How does a protein grip a surface where oily side chains lie beside charged ones? The target here, a transposase from Bacilli (possibly a single domain of it), offers strands rich in leucine, isoleucine and aromatic rings, with aspartates close by. A binder must cover the greasy parts without leaving polar groups buried and unpaired.

The target sequence: MLNRNFEAKKPNQKWFTDISYLNYGKGQKAYISAIIDRYDLSIVAYKVSKRNDLKLVMDTLRLALQNNDVSNTVIHSDRGFQYTSKHYKKYLDTNNVKISMS

The starting binder, a nanobody: EVQLVESGGGLVQPGGSLRLSCAASGVILFLNEVGWFRQAPGKGREFVATHIGYFLIQRTNYADSVKGRFTISRDNAGNSVYLQMNSLRAEDTAVYYCLFQIRLRFLPRGDYEYWGQGTQVTVSS

In silico complex, binder last:
């Protein structure tokens, strides 16, 4: 049942996005948002920020869509607050990108 | 500014084990494909192992000659990559290099390819 990593047959069919963090120094965090193409495991876009907020995710999305044909793209995420926001959904809907969540 | 430092090489008898380490600075290891290559005298660099680990997405590849004997691993928090080498053979003798590479779609692949200076592994009976 699970379709892992290499079931995409073309670039830009299936994207995966998530946020990770780095700790450095005492009490300092940085957050990394990345979008991965499941066809070839290339990094479509990434951004680093001191804040884990919607702006980080939206900036990553904007970068990803600038240089890619997303007419047949599904983007997958978890159900984090950034990905369930109205802004996230509206931006992707406007660009005809389908949303998947787990 | 990017530095990769291999360690853990040495002289070992056939059948022995070694653990190589590659400490990285100046890169975010999480975003990198990591790997090990080796070069025997008079030969070109040959692939040994690679690992990609983005979030829940993982892919590990080994050269056929080392499958079952070598294990690549990484410690993202410690910015380090390891190669556990078991059941060593004379043909494993080489300088071992670690590789860090970010697979950015819109940049040429070689622009963010980083290599260490190498560590010698010698397997001698």
């Amino acid at each position: 049942m699970l379709n892992r990593n290499f079931e995409a047959k073309k670039p830009n069919q299936k994207w995966f996005t998530d946020i990770s963090y780095l700790n450095y120094g005492k009490g300092q965090k940085a957050y990394i948002s990345a979008i991965i193409d499941r066809y070839d495991l290339s990094i479509v876009a990434y951004k680093v920020s001191k804040r884990n907020d919607l702006k980080l995710v939206m900036d990553t999305l904007r970068l990803a869509l600038q240089n890619n044909d997303v007419s047949n793209t599904v983007i997958h995420s978890d159900r984090g607050f950034q990905y369930t926001s109205k802004h996230y959904k509206k931006y992707l809907d406007t660009n005809n990108v389908k949303i998947s969540m787990s | 500014e990017v530095q990769l430092v291999e360690s853990g090489g040495g002289l070992v008898q056939p059948g022995g084990s070694l653990r190589l380490s590659c400490a990285a600075s100046g890169v975010i290891l999480f975003l990198n494909e990591v790997g090990w290559f080796r070069q025997a005298p008079g030969k070109g660099r040959e692939f040994v192992a690679t690992h990609i680990g983005y979030f829940l997405i993982q892919r590990t590849n080994y050269a056929d000659s080392v499958k079952g004997r070598f294990t690549i691993s990484r410690d993202n928090a410690g910015n380090s990559v390891y190669l556990q080498m078991n059941s060593l053979r004379a043909e494993d003798t080489a300088v071992y290099y670690c590789l860090f590479q970010i697979r950015l779609r819109f940049l040429p692949r070689g622009d963010y390819e980083y290599w260490g200076q190498g560590t010698q592994v010698t397997v001698s009976s």

Residues are numbered sequentially along each chain, not by an antibody scheme. Every structure and binding change here is computed rather than measured, reflecting how a structure prediction model judges each variant's interface. Each variant is built on the working design, the best so far, and its swaps are kept only if it improves on that design.

What does I57L, in the binder's CDR2 loop, do?

Prediction: Computed binding stays about level. Leucine keeps isoleucine's contacts with target Phe16, Ile36 and Leu41 and adds Arg38, so either shape seems acceptable.

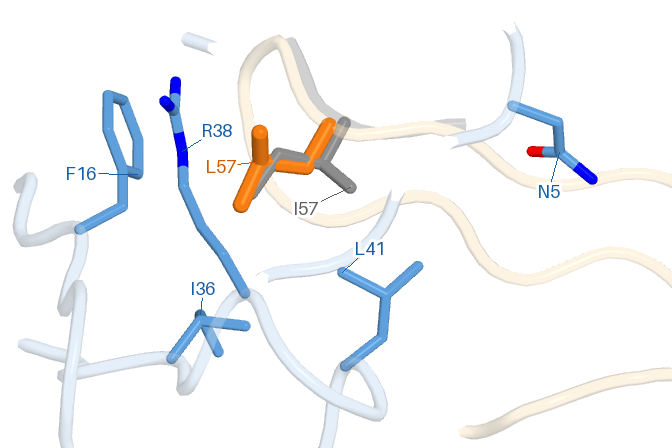
I57L, with the old side chain gray, the new one orange, and target residues including Phe16, Ile36, Arg38 and Leu41 blue. Here and below, any dashes link polar atoms that lie close in one sampled model; a bond that most other predictions lack is treated as absent in the text.

What about I52V, in the same loop?

Prediction: The swap is expected to hurt. Valine still touches target Leu41, but binder Phe55 trades target Ser20 for Thr17, and binder Ile57 loses target Ile36. The effect may pass through these neighbors.

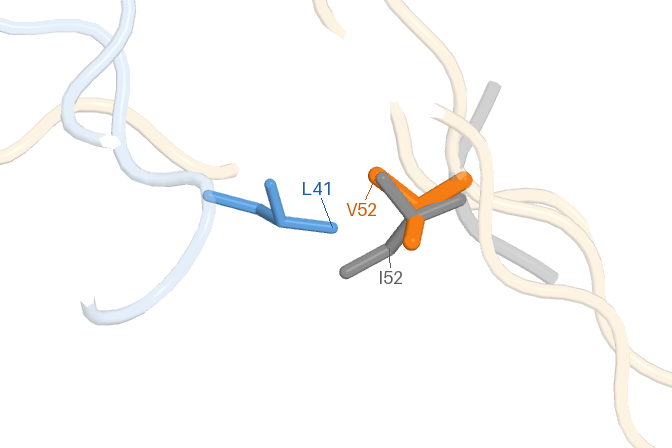
I52V beside target Leu41.

How does L56Y fare?

Prediction: The model sees little difference. Leucine has no steady partner, whereas tyrosine reaches target Met1 and Phe16. Elsewhere, binder Phe106 gains target Asn68 and binder Ile57 loses target Ile36. New contacts need not mean a better design.

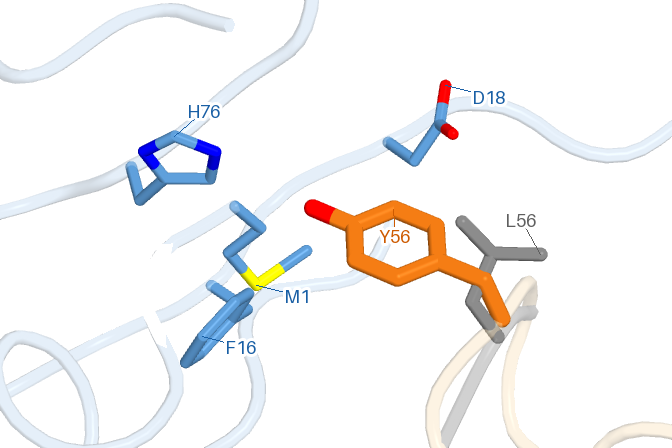
L56Y with target Met1, Phe16, Asp18 and His76.

What happens when R59N in CDR2 joins R105Q and F106I in CDR3?

Prediction: Computed binding goes down. Binder Gln105 keeps the backbone hydrogen bond to target Ile43 but, being neutral, loses arginine's salt bridges to target Asp37 and Asp40. Binder Asn59 lets go of target Leu41, while binder Ile106 picks up target Ala45. Lost charge pairing is a plausible cause, though it is not isolated.

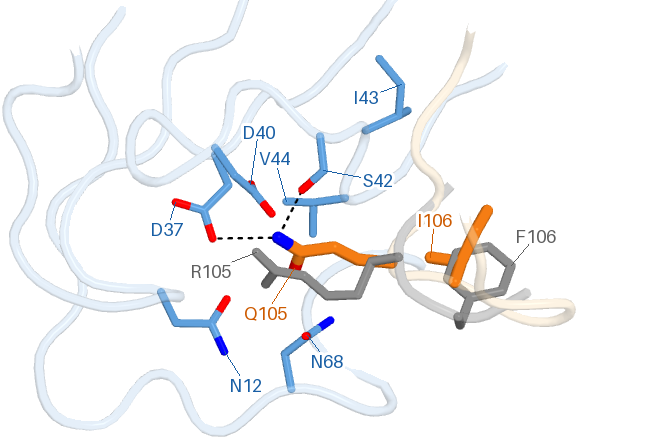
R105Q and F106I near target Asp37, Asp40, Ser42 and Ile43.

Does Q58R matter?

Prediction: This variant is less likely to bind, by the model. Neither side chain at this CDR2 position steadily touches the target, so the contacts do not explain it.

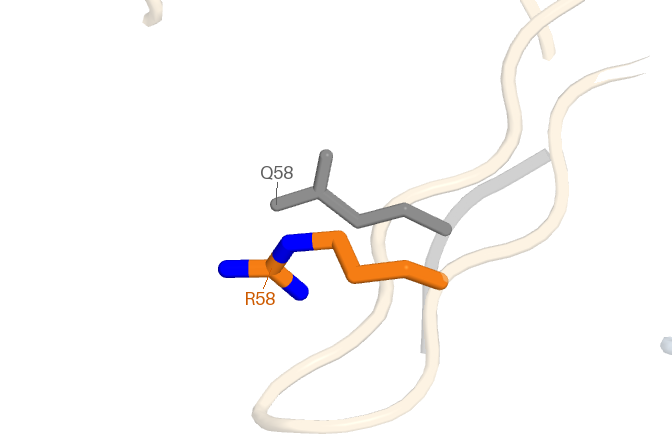
Q58R, with no target residue close enough to draw.

What if we combine Y54Q, I57V, I102L and R103E?

Prediction: They are predicted to destabilize the complex greatly, and the binder can no longer be placed reliably. In the working design, binder Tyr54 and Ile57 cover target Ile36 and Leu41, while binder Ile102 and Arg103 meet target Ile43. Losing the ring may matter, as may bringing glutamate near target Asp40.

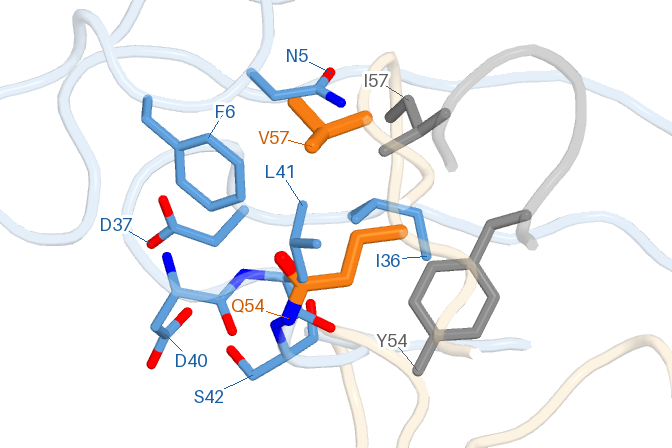
I57V and Y54Q laid onto the earlier pose, near target Ile36, Asp37, Asp40 and Leu41.

And F30I, Y54V, F55G and I57L together?

Prediction: Computed binding falls steeply, leaving no trustworthy pose. Before the swaps, binder Phe30 meets target Ser20, and binder Phe55 spans target Phe16, Asp18, Ile19, Ser20 and Ala34. Since I57L alone changes little, suspicion falls on the lost aromatic rings, whose broad faces suit a sheet surface.

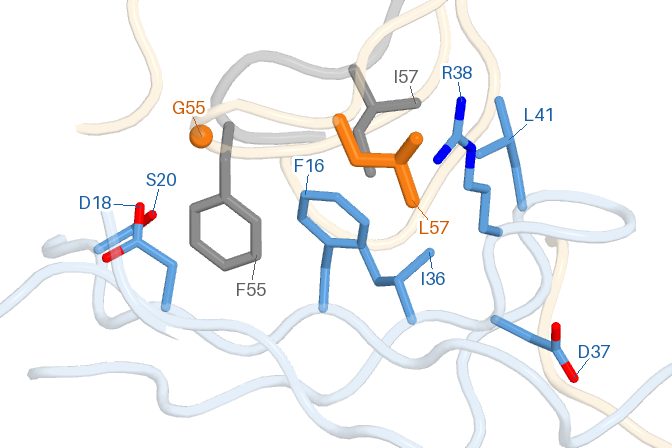
I57L and F55G with target Phe16, Asp18, Ser20, Ile36 and Leu41.

What does I28R do in CDR1?

Prediction: It is expected to hurt badly. Binder Ile28 rests against target Leu22 and Ile32, and with arginine the model finds no convincing arrangement. This oily patch probably offers a charge nothing in return for the water it must shed.

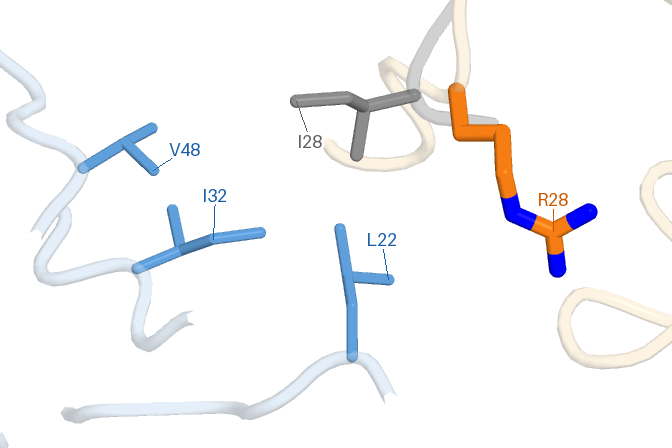
I28R laid onto the earlier pose, beside target Leu22, Ile32 and Val48.

How about I102S, R103S and L104V in CDR3?

Prediction: Computed binding goes up, and all three enter the working design. Binder Ser102 gives up target Ile43, while binder Val104 keeps it but here loses target Tyr46. Binder Ser103 trades a hydrogen bond to target Asp40 for contact with Ser42, retaining the backbone pairing with target Ile43. Smaller side chains may ease that pairing, but the contacts give no clear reason.

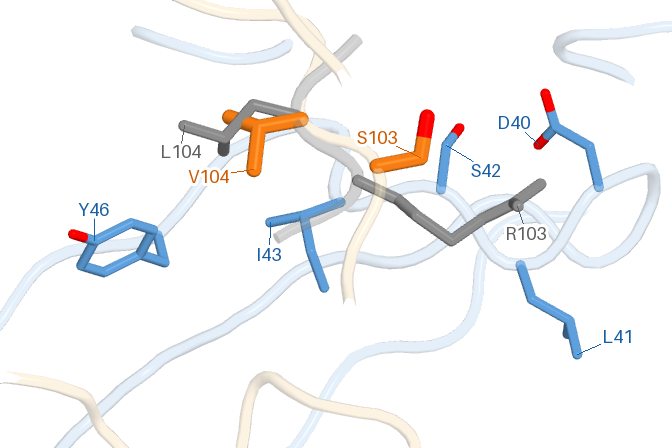
R103S and L104V along target Asp40, Ser42, Ile43 and Tyr46.

What comes of N32Y in CDR1?

Prediction: The swap is expected to help, and it is kept. Neither residue holds a steady target contact, and binder Leu31 loses target Ile32, so the contacts leave the gain unexplained.

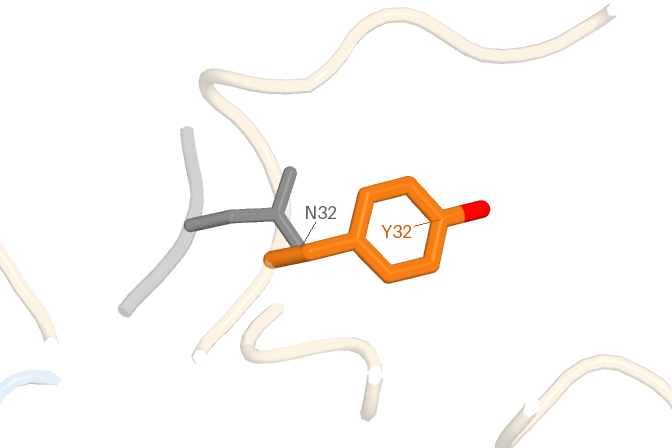
N32Y, with no target residue within drawing range.

Does Q58E make a difference?

Prediction: Computed binding is essentially unchanged. Glutamate, like glutamine, finds no lasting partner on the target.

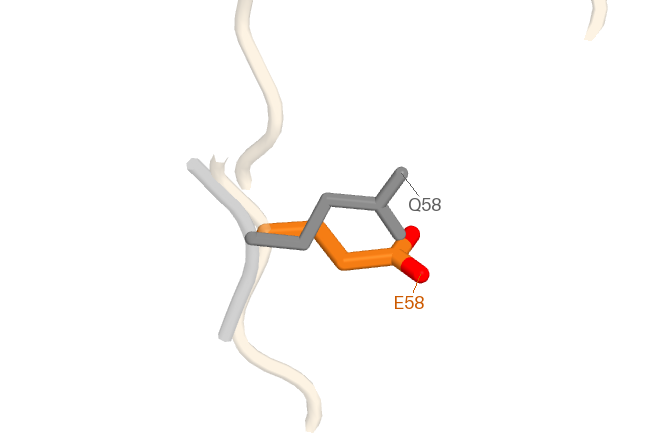
Q58E, with no target residue nearby to show.

Where do I52V, V104I and R105K take us?

Prediction: They are predicted to destabilize the complex. Binder Lys105 keeps the salt bridge to target Asp37 but loses Ser42 and Val44. Binder Val104 touches target Ile43 and Tyr46 in the current working design, whereas isoleucine meets only Tyr46. Binder Val52 retains target Leu41, and binder Phe55 loses target Phe16. Arginine's forked tip may matter beyond its charge, but I52V is also a suspect.

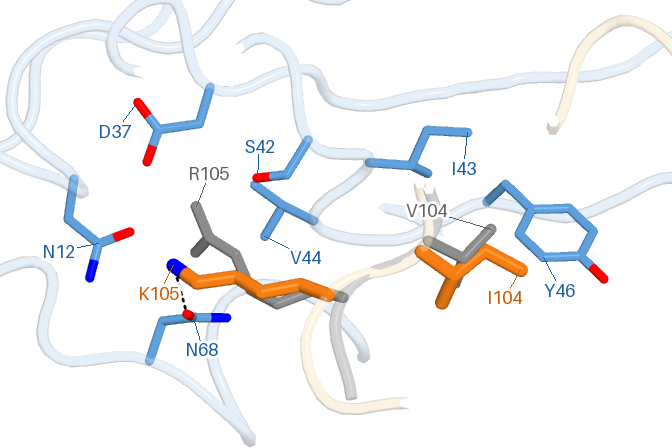
R105K and V104I among target Asp37, Ser42, Ile43, Val44 and Tyr46.

What follows from F30A, Y54W, V104I and R105N?

Prediction: By the model, binding becomes far less likely, with no dependable pose. Alanine probably cannot match binder Phe30's coverage of target Ser20, Ile32 and Ala34, and asparagine cannot form the salt bridge to target Asp37. The larger residues at binder positions 54 and 104 may also fit poorly around target Ile43.

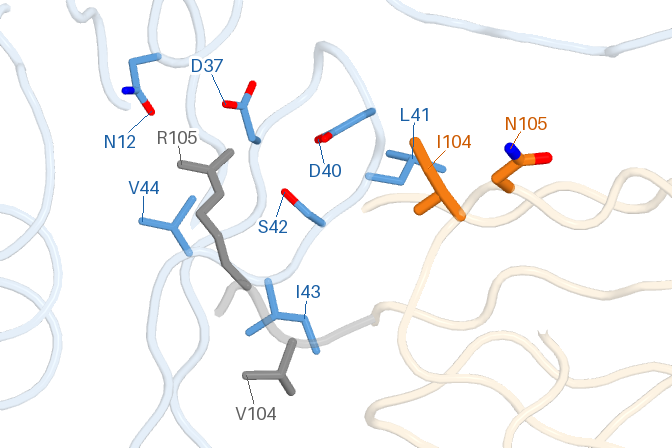
R105N and V104I laid onto the earlier pose, near target Asn12, Asp37, Ser42 and Ile43.

What of L31R, F55D, V104I and R105G?

Prediction: Computed binding drops sharply, and the binder's placement becomes uncertain. Binder Leu31, which shares target Ile43 and Tyr46 with binder Val104, turns charged. An acid replaces the ring beside target Asp18, and glycine erases the side chain that pairs with target Asp37. Any of these could contribute.

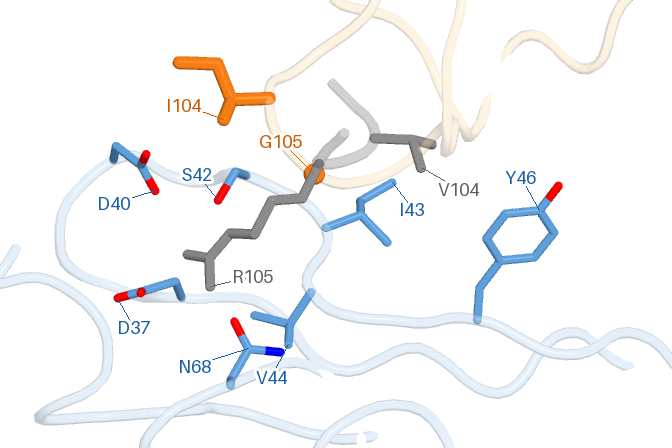
R105G and V104I laid onto the earlier pose, near target Asp37, Ile43, Tyr46 and Asn68.

How does the complex respond to Y54I, F55Y and R59F?

Prediction: The swaps are expected to hurt greatly. The pose shifts: binder Ile54 keeps only target Ile36, losing tyrosine's hydrogen bond to the target Leu41 backbone, and binder Tyr55 merely grazes target Asp18. Binder Phe59 removes a positive charge near target Arg4 and meets target Phe6 and Leu41, apparently too little to compensate.

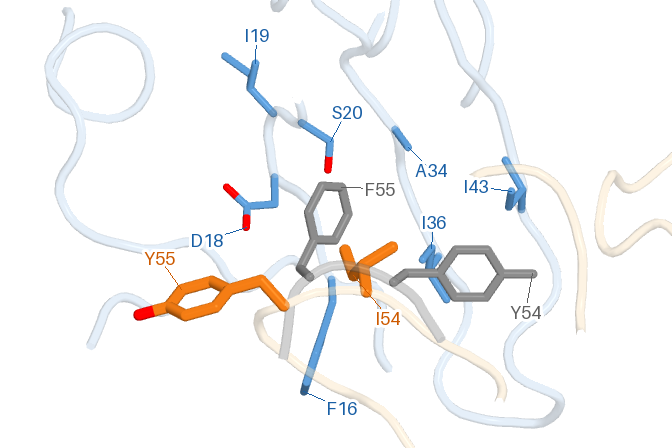
F55Y and Y54I with target Phe16, Asp18, Ile36 and Ile43.

What do I52V, L56Y, Q58E and L107V do together?

Prediction: They are predicted to stabilize the complex, and all four are carried forward. Binder Tyr56 gains target Phe16, binder Val52 only brushes target Leu41, and binder positions 58 and 107 remain without steady partners. Singly, on earlier designs, the first three swaps are unfavorable or neutral, so the gain may come from L107V, the combination or the changed background.

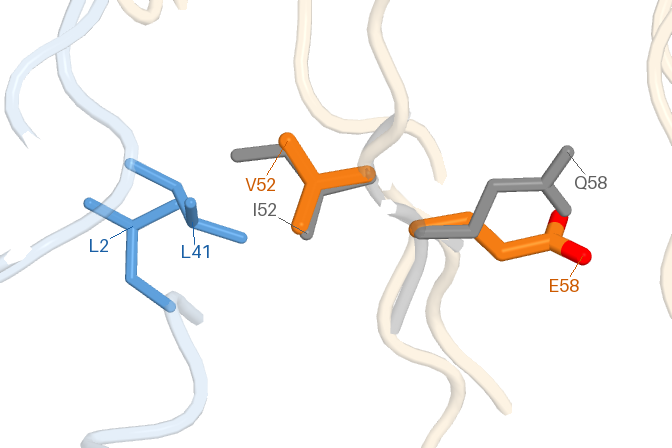
I52V and Q58E with target Leu2 and Leu41.

And R59S, Q101L and V104D?

Prediction: This variant is much less likely to bind, by the model. Binder Asp104 hardly reaches target Ile43 and Tyr46, a nonpolar surface that probably suits valine better. Binder Ser59 loses target Asn3 and only skims Leu41, binder Leu101 loses a faint touch on target Met1, and binder Tyr56 leaves target Phe16. The blame cannot be divided.

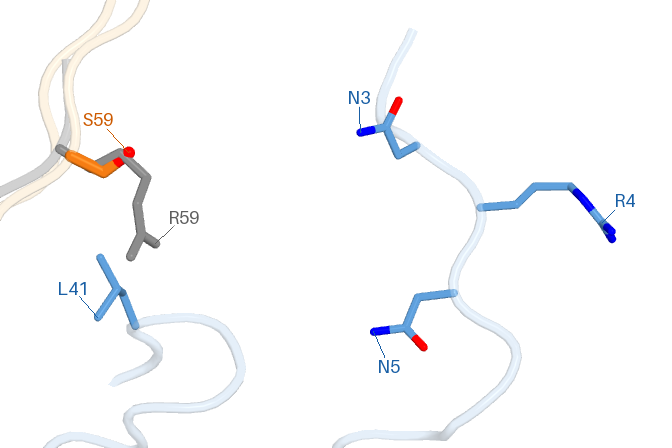
R59S near target Asn3, Arg4, Asn5 and Leu41.

The best design overall carries N32Y, I52V, L56Y, Q58E, I102S, R103S, L104V and L107V. Its computed binding is far better than the starting binder's, and its interface is modelled with confidence.

Its sequence: EVQLVESGGGLVQPGGSLRLSCAASGVILFLYEVGWFRQAPGKGREFVATHVGYFYIERTNYADSVKGRFTISRDNAGNSVYLQMNSLRAEDTAVYYCLFQSSVRFVPRGDYEYWGQGTQVTVSS

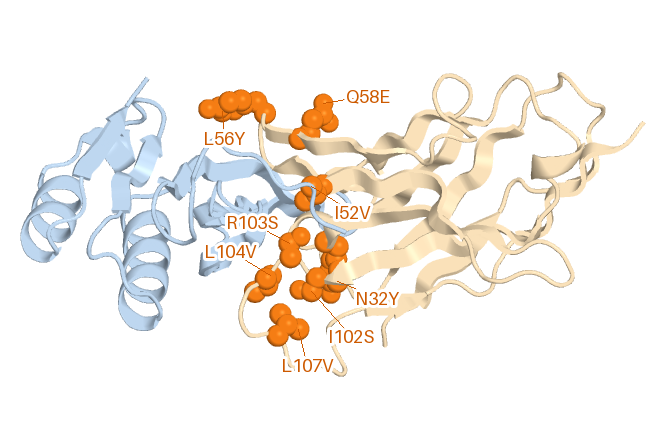
The whole final complex, with the target pale blue, the binder pale orange and side chains that differ from the start as orange spheres.

So what does this target want? The predictions favor a broad nonpolar cover. In CDR1, binder Ile28, Phe30 and Leu31 lie over target Leu22, Ile32, Ala34, Ile43 and Tyr46. In CDR2, binder Tyr54 and Phe55 spread their rings across the strands, with Tyr54 also hydrogen bonding to the target Leu41 backbone, and either isoleucine or leucine serves at binder position 57.

In CDR3, they favor small residues at binder positions 102 and 103 together with valine at 104, backbone pairing with target Ile43, and arginine at 105 to engage target Asp37, Asn12, Ser42 and Asn68. They disfavor arginine at binder positions 28 and 58. On the less direct evidence of combined swaps, they also disfavor replacing the binder's rings at 30, 54 and 55, giving up its Arg59 or Arg105, and putting charge at its positions 31, 55 or 104.